Interviewer: How does a small helical binder cover a site that mixes greasy side chains with charged residues and exposed backbone, without leaving polar groups unpartnered? The target is a DUF7793 domain-containing protein from a Bacteroidota bacterium.

The target sequence is: MAIIITEIKLHHSTFILYSNTILEIYLNDNCFYTMTECVDIEIAIEKLRKQSELRVILIAGLYSDSDAEARQFAASDKIFKNIIAMAMVTRSLAQDLLGNFIIAFDKPSKPAKVFHSREKAMDWILKT

The starting minibinder, 64 residues long, is: MKLSKAEKEFLKEFKEFFKEAKKKLNGSFGEMFAAMMEFSGLQSKYRSLTDEQKAKLVAIGINS

Predicted complex (target, then binder):
């Protein structure tokens, strides 16, 4: 059973590091992410990582949005440069769209997968 | 089928997003994160549509 080691709470995102080197990142609901918020995420991850390789569970906020600059920064290697696996959890009120997103990520070239529930994401990331 | 401006704009964004989604799967973890951020925005726009507008888009096949 993993134990919480450290928690960082920002107004837009929450970071929980567990004793088994799993990092949970919660993106808050109804938040708008600019480059500033993405830089905050980078800094928080660096504070928590120390020298460990991390496996990340990224939990999407409901109805969060972002601008193009934020997405361009996020797409760089700066935020996730030292992770070995990523489970992405999306909570969608729009079931009509969820299947298409999951299918697009069905066979990634990296240890990454999309889930509808945190519990299934945790099961997967523990085996990776 | 006759679509409003809002329905046409959503469909354009939907098609562009999923056309590019496969490329993002072969990218970095950062690119995968950026795709999640963009998808979250797409869901927000979909939620702002009326039930009638959503039904038109489902009939076109956005849920396939």
């Amino acid at each position: 059973m993993a134990i919480i080691i450290t928690e960082i709470k920002l107004h837009h995102s929450t970071f929980i590091l567990y004793s088994n080197t799993i990092l949970e990142i919660y993106l808050n609901d109804n938040c708008f992410y600019t480059m500033t918020e993405c830089v905050d995420i980078e800094i928080a991850i660096e504070k928590l990582r120390k020298q460990s390789e991390l496996r990340v569970i990224l939990i999407a906020g409901l109805y969060s949005d972002s601008d193009a600059e934020a997405r361009q920064f996020a797409a760089s290697d700066k935020i996730f440069k030292n992770i070995i696996a990523m489970a992405m959890v999306t909570r969608s009120l729009a079931q009509d769209l969820l299947g298409n997103f999951i299918i697009a990520f069905d066979k990634p070239s990296k240890p990454a997968k999309v889930f509808h529930s945190r519990e299934k994401a945790m099961d997967w990331i523990l085996k990776t | 089928m006759k679509l409003s401006k809002a329905e046409k704009e959503f469909l354009k964004e939907f098609k562009e997003f999923f056309k590019e989604a496969k490329k993002k799967l072969n990218g970095s973890f950062g690119e995968m994160f950026a795709a999640m951020m963009e998808f979250s925005g797409l869901q927000s726009k979909y939620r702002s549509l009326t039930d009638e507008q959503k039904a038109k888009l489902v009939a076109i096949g956005i849920n396939s």

Designer: It has to match each patch in shape and chemistry. All structures and binding effects here are computed predictions, not measurements. The binder's second helix makes most of the contacts, with F29, F33 and M36 on hydrophobic target residues and S40 and G41 hydrogen bonded to the backbone of target S64. The first and third helices meet the target's helix around D96 to F101.

Interviewer: What does G41A do to the starting design?

Designer: Predicted affinity stays about the same. Glycine in the second helix forms a backbone hydrogen bond with target S64, whereas alanine rests against target D65, and binder S40 also loses its bond to S64. New packing may offset the lost bonds. The mutation is not kept.

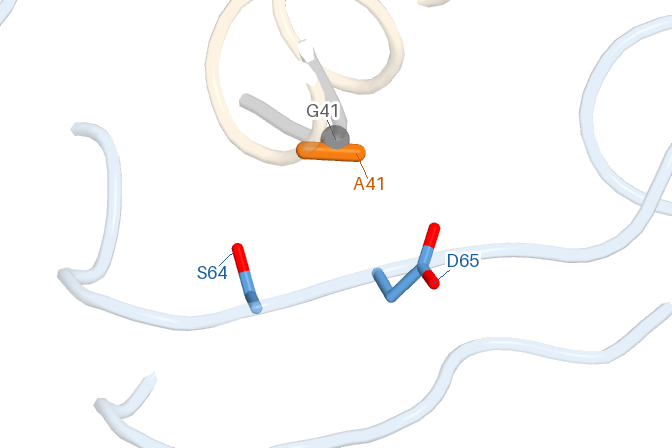
G41A beside target S64 and D65, with the old side chain in gray, the new one in orange and target residues in blue. Only one of the repeated predictions is pictured each time, with dashes for its possible hydrogen bonds; the discussion ignores those that don't recur across predictions.

Interviewer: And F39M, in the same helix?

Designer: The modelled interaction gets weaker, so F39 stays. Its ring lies against target L97 and F101, while methionine keeps F101 but trades L97 for L93. A broad, rigid ring probably fills this hydrophobic patch better than a flexible chain.

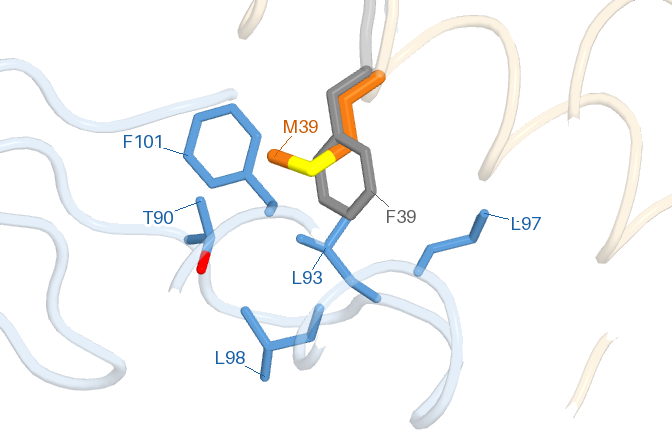
F39M among target L93, L97, L98 and F101.

Interviewer: What about E38P?

Designer: It is expected to reduce affinity sharply, and is dropped. E38 lies against target R71, a natural partner for an acid, but the mutant has no reliable predicted placement. Proline removes the charge and may also distort the second helix, since it lacks a backbone NH.

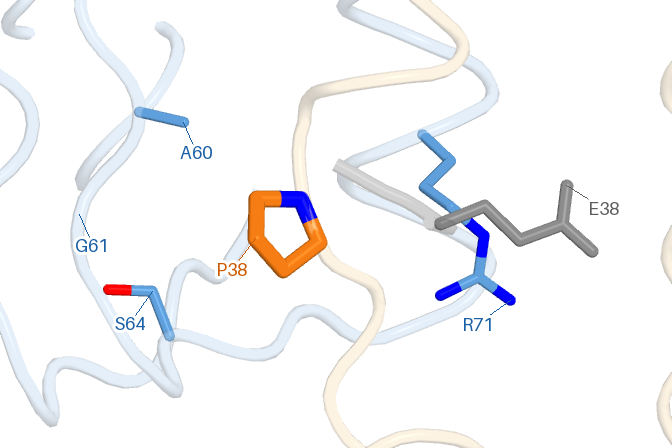
E38P laid onto the earlier design's pose, near target S64 and R71.

Interviewer: How does F17Y+G30D fare?

Designer: The modelled interaction gets much weaker, and both are discarded. F17, in the first helix, has no consistent target contact, and G30, in the second, only grazes target A74, A75, S76 and F80. The mutant cannot be placed with confidence. Aspartate may bring bulk and charge into a tight space, but the tyrosine could also be responsible.

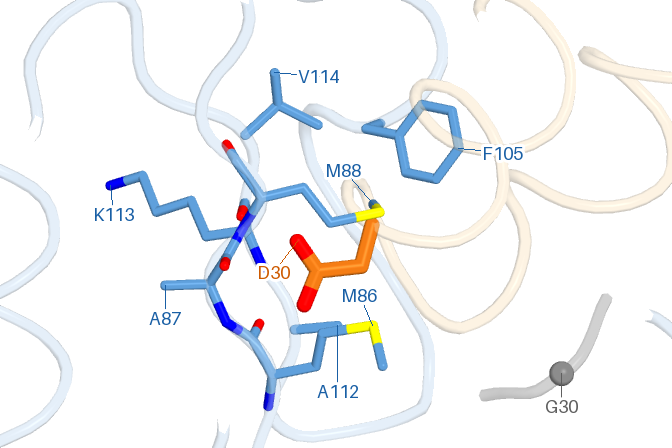
G30D laid onto the earlier design's pose, with target M86, M88, F105 and A112.

Interviewer: And F33D+Y46R?

Designer: A large loss of affinity is expected, so neither is kept. F33 sits among target L27, L58, A74, I79 and F80. Y46, in the loop after the second helix, touches target A94, D96 and L97 and hydrogen bonds to D96. No dependable arrangement emerges for the mutant. Burying an acid among hydrophobic residues is a plausible cost, though the two mutations cannot be separated.

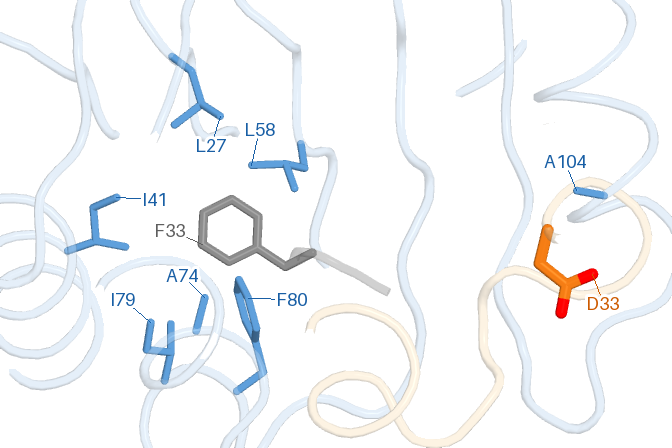
F33D laid onto the earlier design's pose, among target L27, L58, A74, I79 and F80.

Interviewer: What happens with F14M+S44I?

Designer: The modelled interaction is essentially unchanged. In the first helix, methionine retains the phenylalanine's contact with target L97. At the end of the second, isoleucine extends serine's contact with target Y63 to S64 and D65, but binder G41 loses its backbone bond to S64. Gains and losses seem to balance, and the starting design stands.

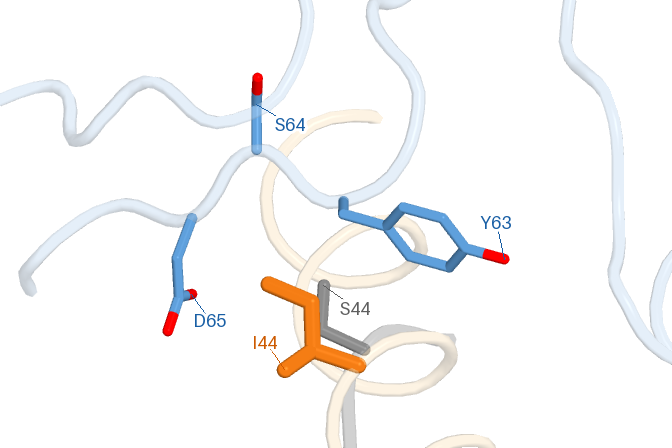
S44I next to target Y63, S64 and D65.

Interviewer: What does A34V do?

Designer: No real change in affinity is expected, and it is not adopted. Valine meets the same target residues as alanine, R71, A74 and A75, while nearby binder M37 loses touch with target C38 and S66. This spot on the second helix apparently accepts extra bulk without rewarding it.

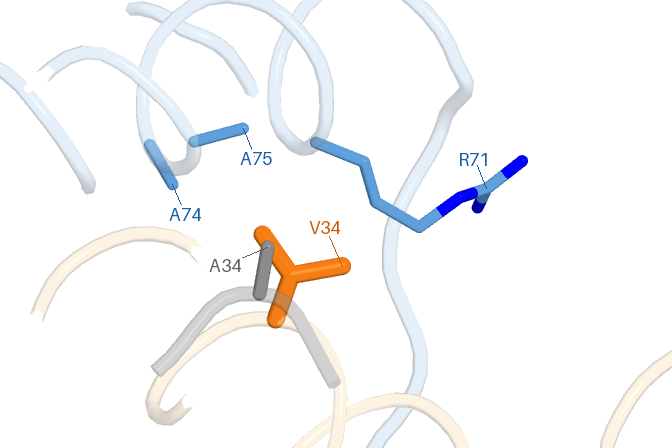
A34V against target R71, A74 and A75.

Interviewer: How about F18L+L25I?

Designer: Predicted affinity holds level, so both are set aside. In the first helix, L18 keeps target N100 but gives up F101. In the following loop, I25 keeps target F105, swaps A104 for P108 and adds a backbone hydrogen bond with S109. The new contacts may make up for the lost ring.

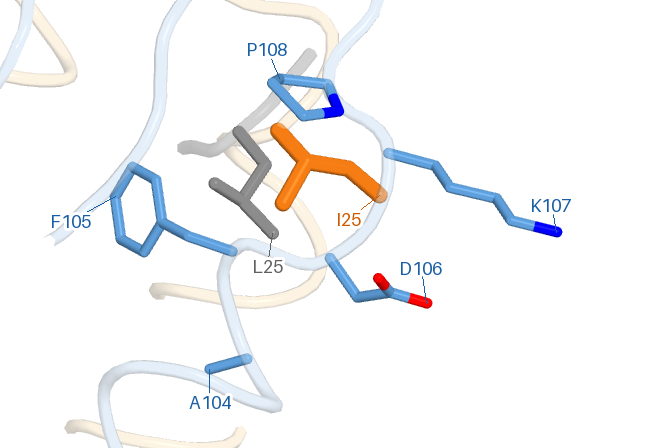
L25I beside target A104, F105 and P108.

Interviewer: And S44N?

Designer: It is expected to enhance affinity, and this mutant becomes the best design so far. Serine simply rests against target Y63. Asparagine keeps that contact and hydrogen bonds to the backbone of target Y63 and S64. Binder S40 also gains a bond to S64, although G41 loses its own. The amide probably has the reach to satisfy backbone groups that serine misses and isoleucine cannot bond to.

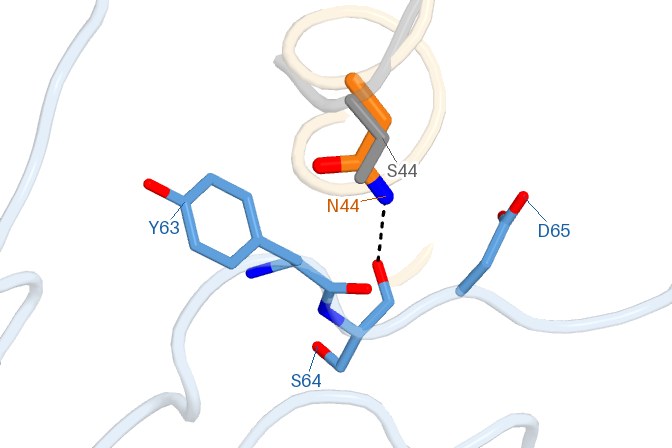
S44N alongside target Y63, S64 and D65.

Interviewer: With N44 in place, what does V58D+N63D do?

Designer: The modelled interaction gets weaker, and the pair is rejected. Binder V58 and N63, in the third helix, both touch target D96. As aspartates, both put negative charge close to that acid. Repulsion likely outweighs the backbone bond that D63 makes to target N100, though neither mutation can be singled out.

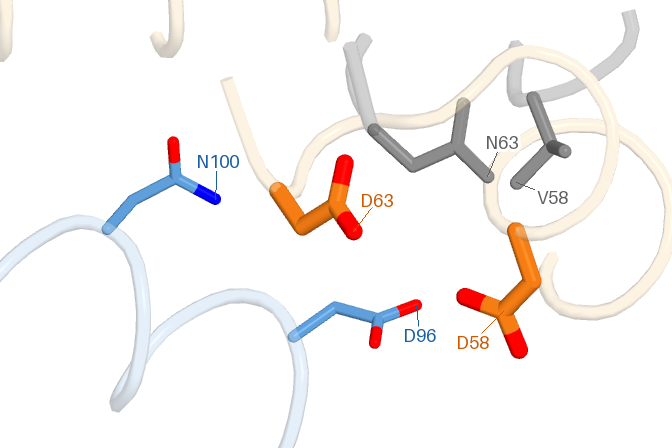
V58D and N63D near target D96 and N100.

Interviewer: What about S4T?

Designer: Affinity is expected to stay about where it is. Neither serine nor threonine in this loop near the binder's N-terminus makes lasting contact with the target, so the added methyl has little to act on. S4 remains.

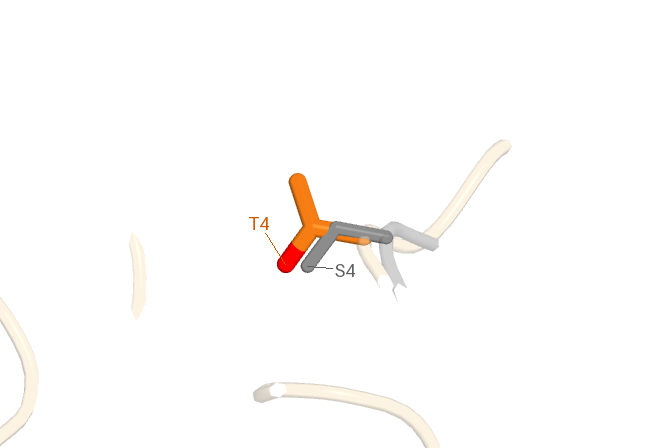
S4T, with no target residue close enough to be drawn.

Interviewer: How does N26I+E31P turn out?

Designer: It is expected to reduce affinity, so neither goes forward. In the best design so far, loop residue N26 hydrogen bonds to the side chain of target D106 and the backbone of A104, D106, K107 and S109. Isoleucine holds no steady contact there. P31, early in the second helix, settles against target A75, which glutamate only brushes. Losing the polar network is the likelier cause, but proline may contribute.

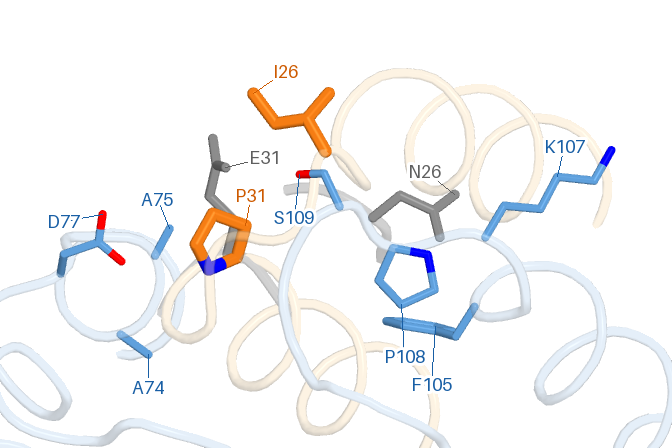
N26I and E31P, with target A74, A75, K107, P108 and S109.

Interviewer: And F14M+Q43N?

Designer: Here the modelled interaction gets weaker, and both are left out. M14 again keeps target L97. Q43, late in the second helix, touches target L93 and A94 and bonds to the A94 backbone. Asparagine bonds to the backbone of S92 and A94 but no longer packs against A94. Farther off, binder K22 loses its salt bridge to target D106. The shorter amide may tug the binder out of position, though these local contacts don't clearly explain the loss.

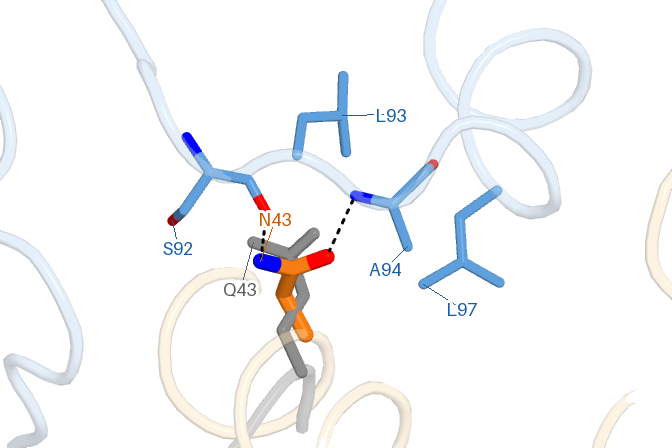
Q43N near target S92, L93, A94 and L97.

Interviewer: What comes of E31A+F33L?

Designer: The modelled interaction gets much stronger, making this the best design so far, with N44 retained. A31, like glutamate, only skims target A74 and A75. L33 keeps target F80 but gives up the ring's contacts with L27, L58 and A74. The binder shifts, bringing its F14, F17 and F18 onto target L98 while its F10 and F14 leave L97. A smaller hydrophobic residue may permit a better overall seating, or removing the acid may help. Neither mutation is tested alone.

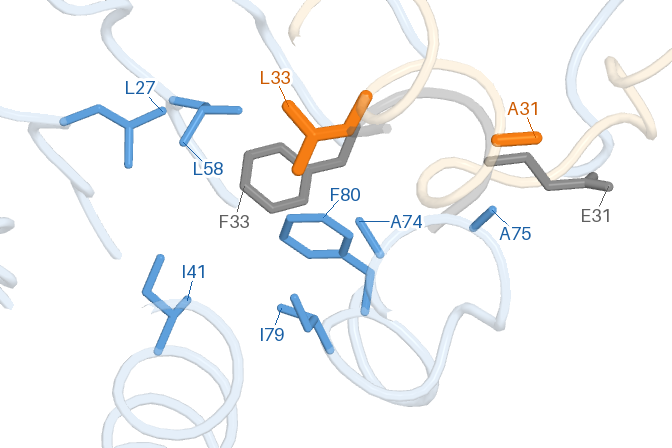
E31A and F33L, with target L27, L58, A74, A75 and F80.

Interviewer: On that design, what does E38D do?

Designer: Affinity is expected to fall steeply, so E38 stays. Glutamate still lies against target R71, whereas the aspartate mutant yields no trustworthy pose. Charge alone appears insufficient. Both aspartate and proline are shorter than glutamate and less suited to a helix, so reach or helix stability may matter.

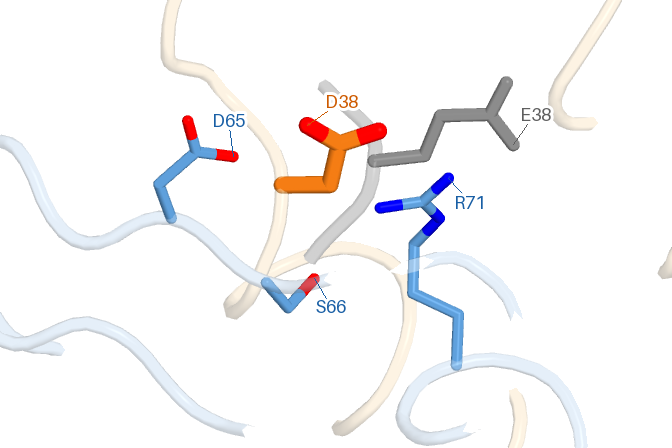
E38D near target D65, S66 and R71.

Interviewer: And Q43M?

Designer: The modelled interaction gets far weaker, and glutamine is retained. In the shifted pose, Q43 hydrogen bonds to target S92 and Q95. Methionine merely touches target A94, and binder F14 and F18 come off target L98. Taken with the asparagine mutant, this suggests that the position needs both length and an amide.

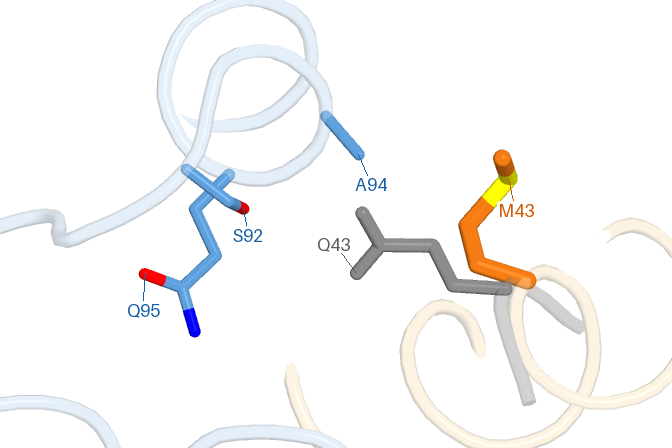
Q43M beside target S92, A94 and Q95.

Interviewer: What does A55M do?

Designer: It leaves predicted affinity much the same and is not carried forward. Alanine in the third helix touches target L93 and A94, and methionine adds L97, while binder K22 loses target F101. The extra hydrophobic contact seems to bring no net benefit.

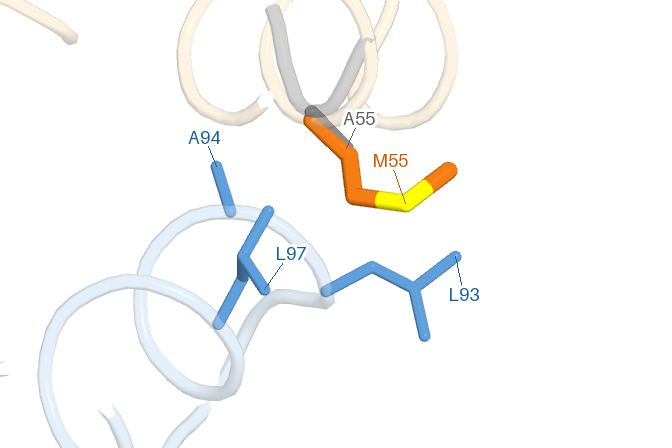
A55M against target L93, A94 and L97.

Interviewer: How about A59L?

Designer: The modelled interaction is about as strong as before, and A59 stays. Alanine, also in the third helix, hardly reaches target L97, and leucine finds no consistent partner. Added bulk probably does little where it doesn't meet the target.

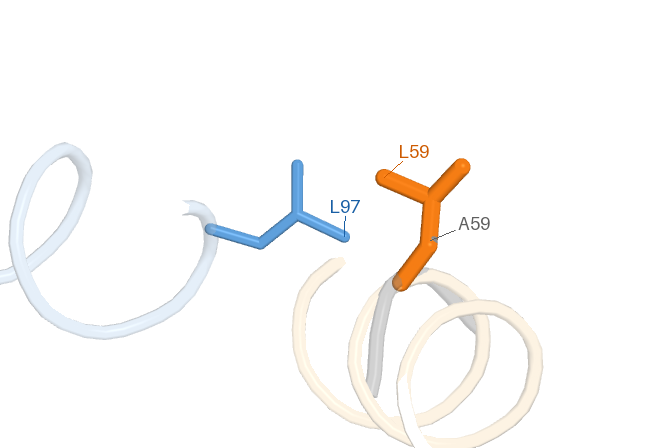
A59L near target L97.

Interviewer: Which design is best overall?

Designer: The one carrying E31A+F33L+S44N. It is expected to enhance affinity greatly over the start, and its interface is predicted with confidence.

Its sequence is: MKLSKAEKEFLKEFKEFFKEAKKKLNGSFGAMLAAMMEFSGLQNKYRSLTDEQKAKLVAIGINS

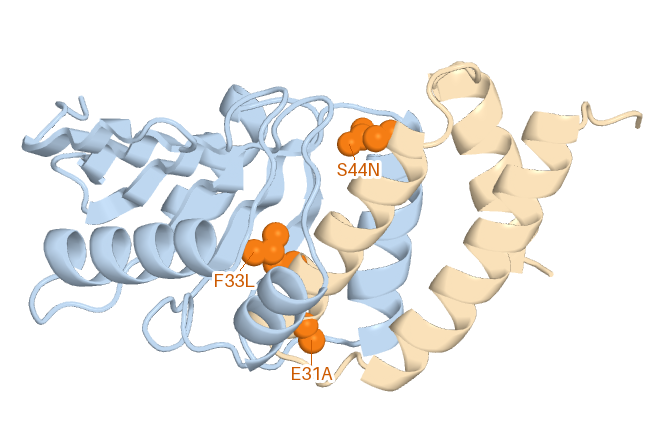
The whole final complex, with the target in pale blue, the binder in pale orange and side chains that differ from the start as orange spheres.

Interviewer: So what does this target want from a binder?

Designer: The predictions favor a hydrophobic second helix with well-placed polar groups. Binder F29 lies against target F80, the I83 to M86 stretch and K110 to A112, with M32, M36 and M37 extending the contact, although none of these is tested by mutation. F39 does better as a ring than as methionine. Leucine at binder position 33 is favored together with alanine at 31, in a pose where the first helix's phenylalanines cover target L98.

The favored polar residues are glutamate at binder position 38 against target R71, glutamine at 43 for target S92 and Q95, and asparagine at 44 for the backbone of target Y63 and S64. Binder N26, by target D106, also looks worth keeping.

The predictions argue against shortening E38 or Q43, removing their polar groups, or placing acids beside target D96. Aspartate at binder position 30 or 33 is suspect too, though each appears only in a double mutant. Extra bulk at binder positions 34, 41, 55 and 59 brings no predicted gain.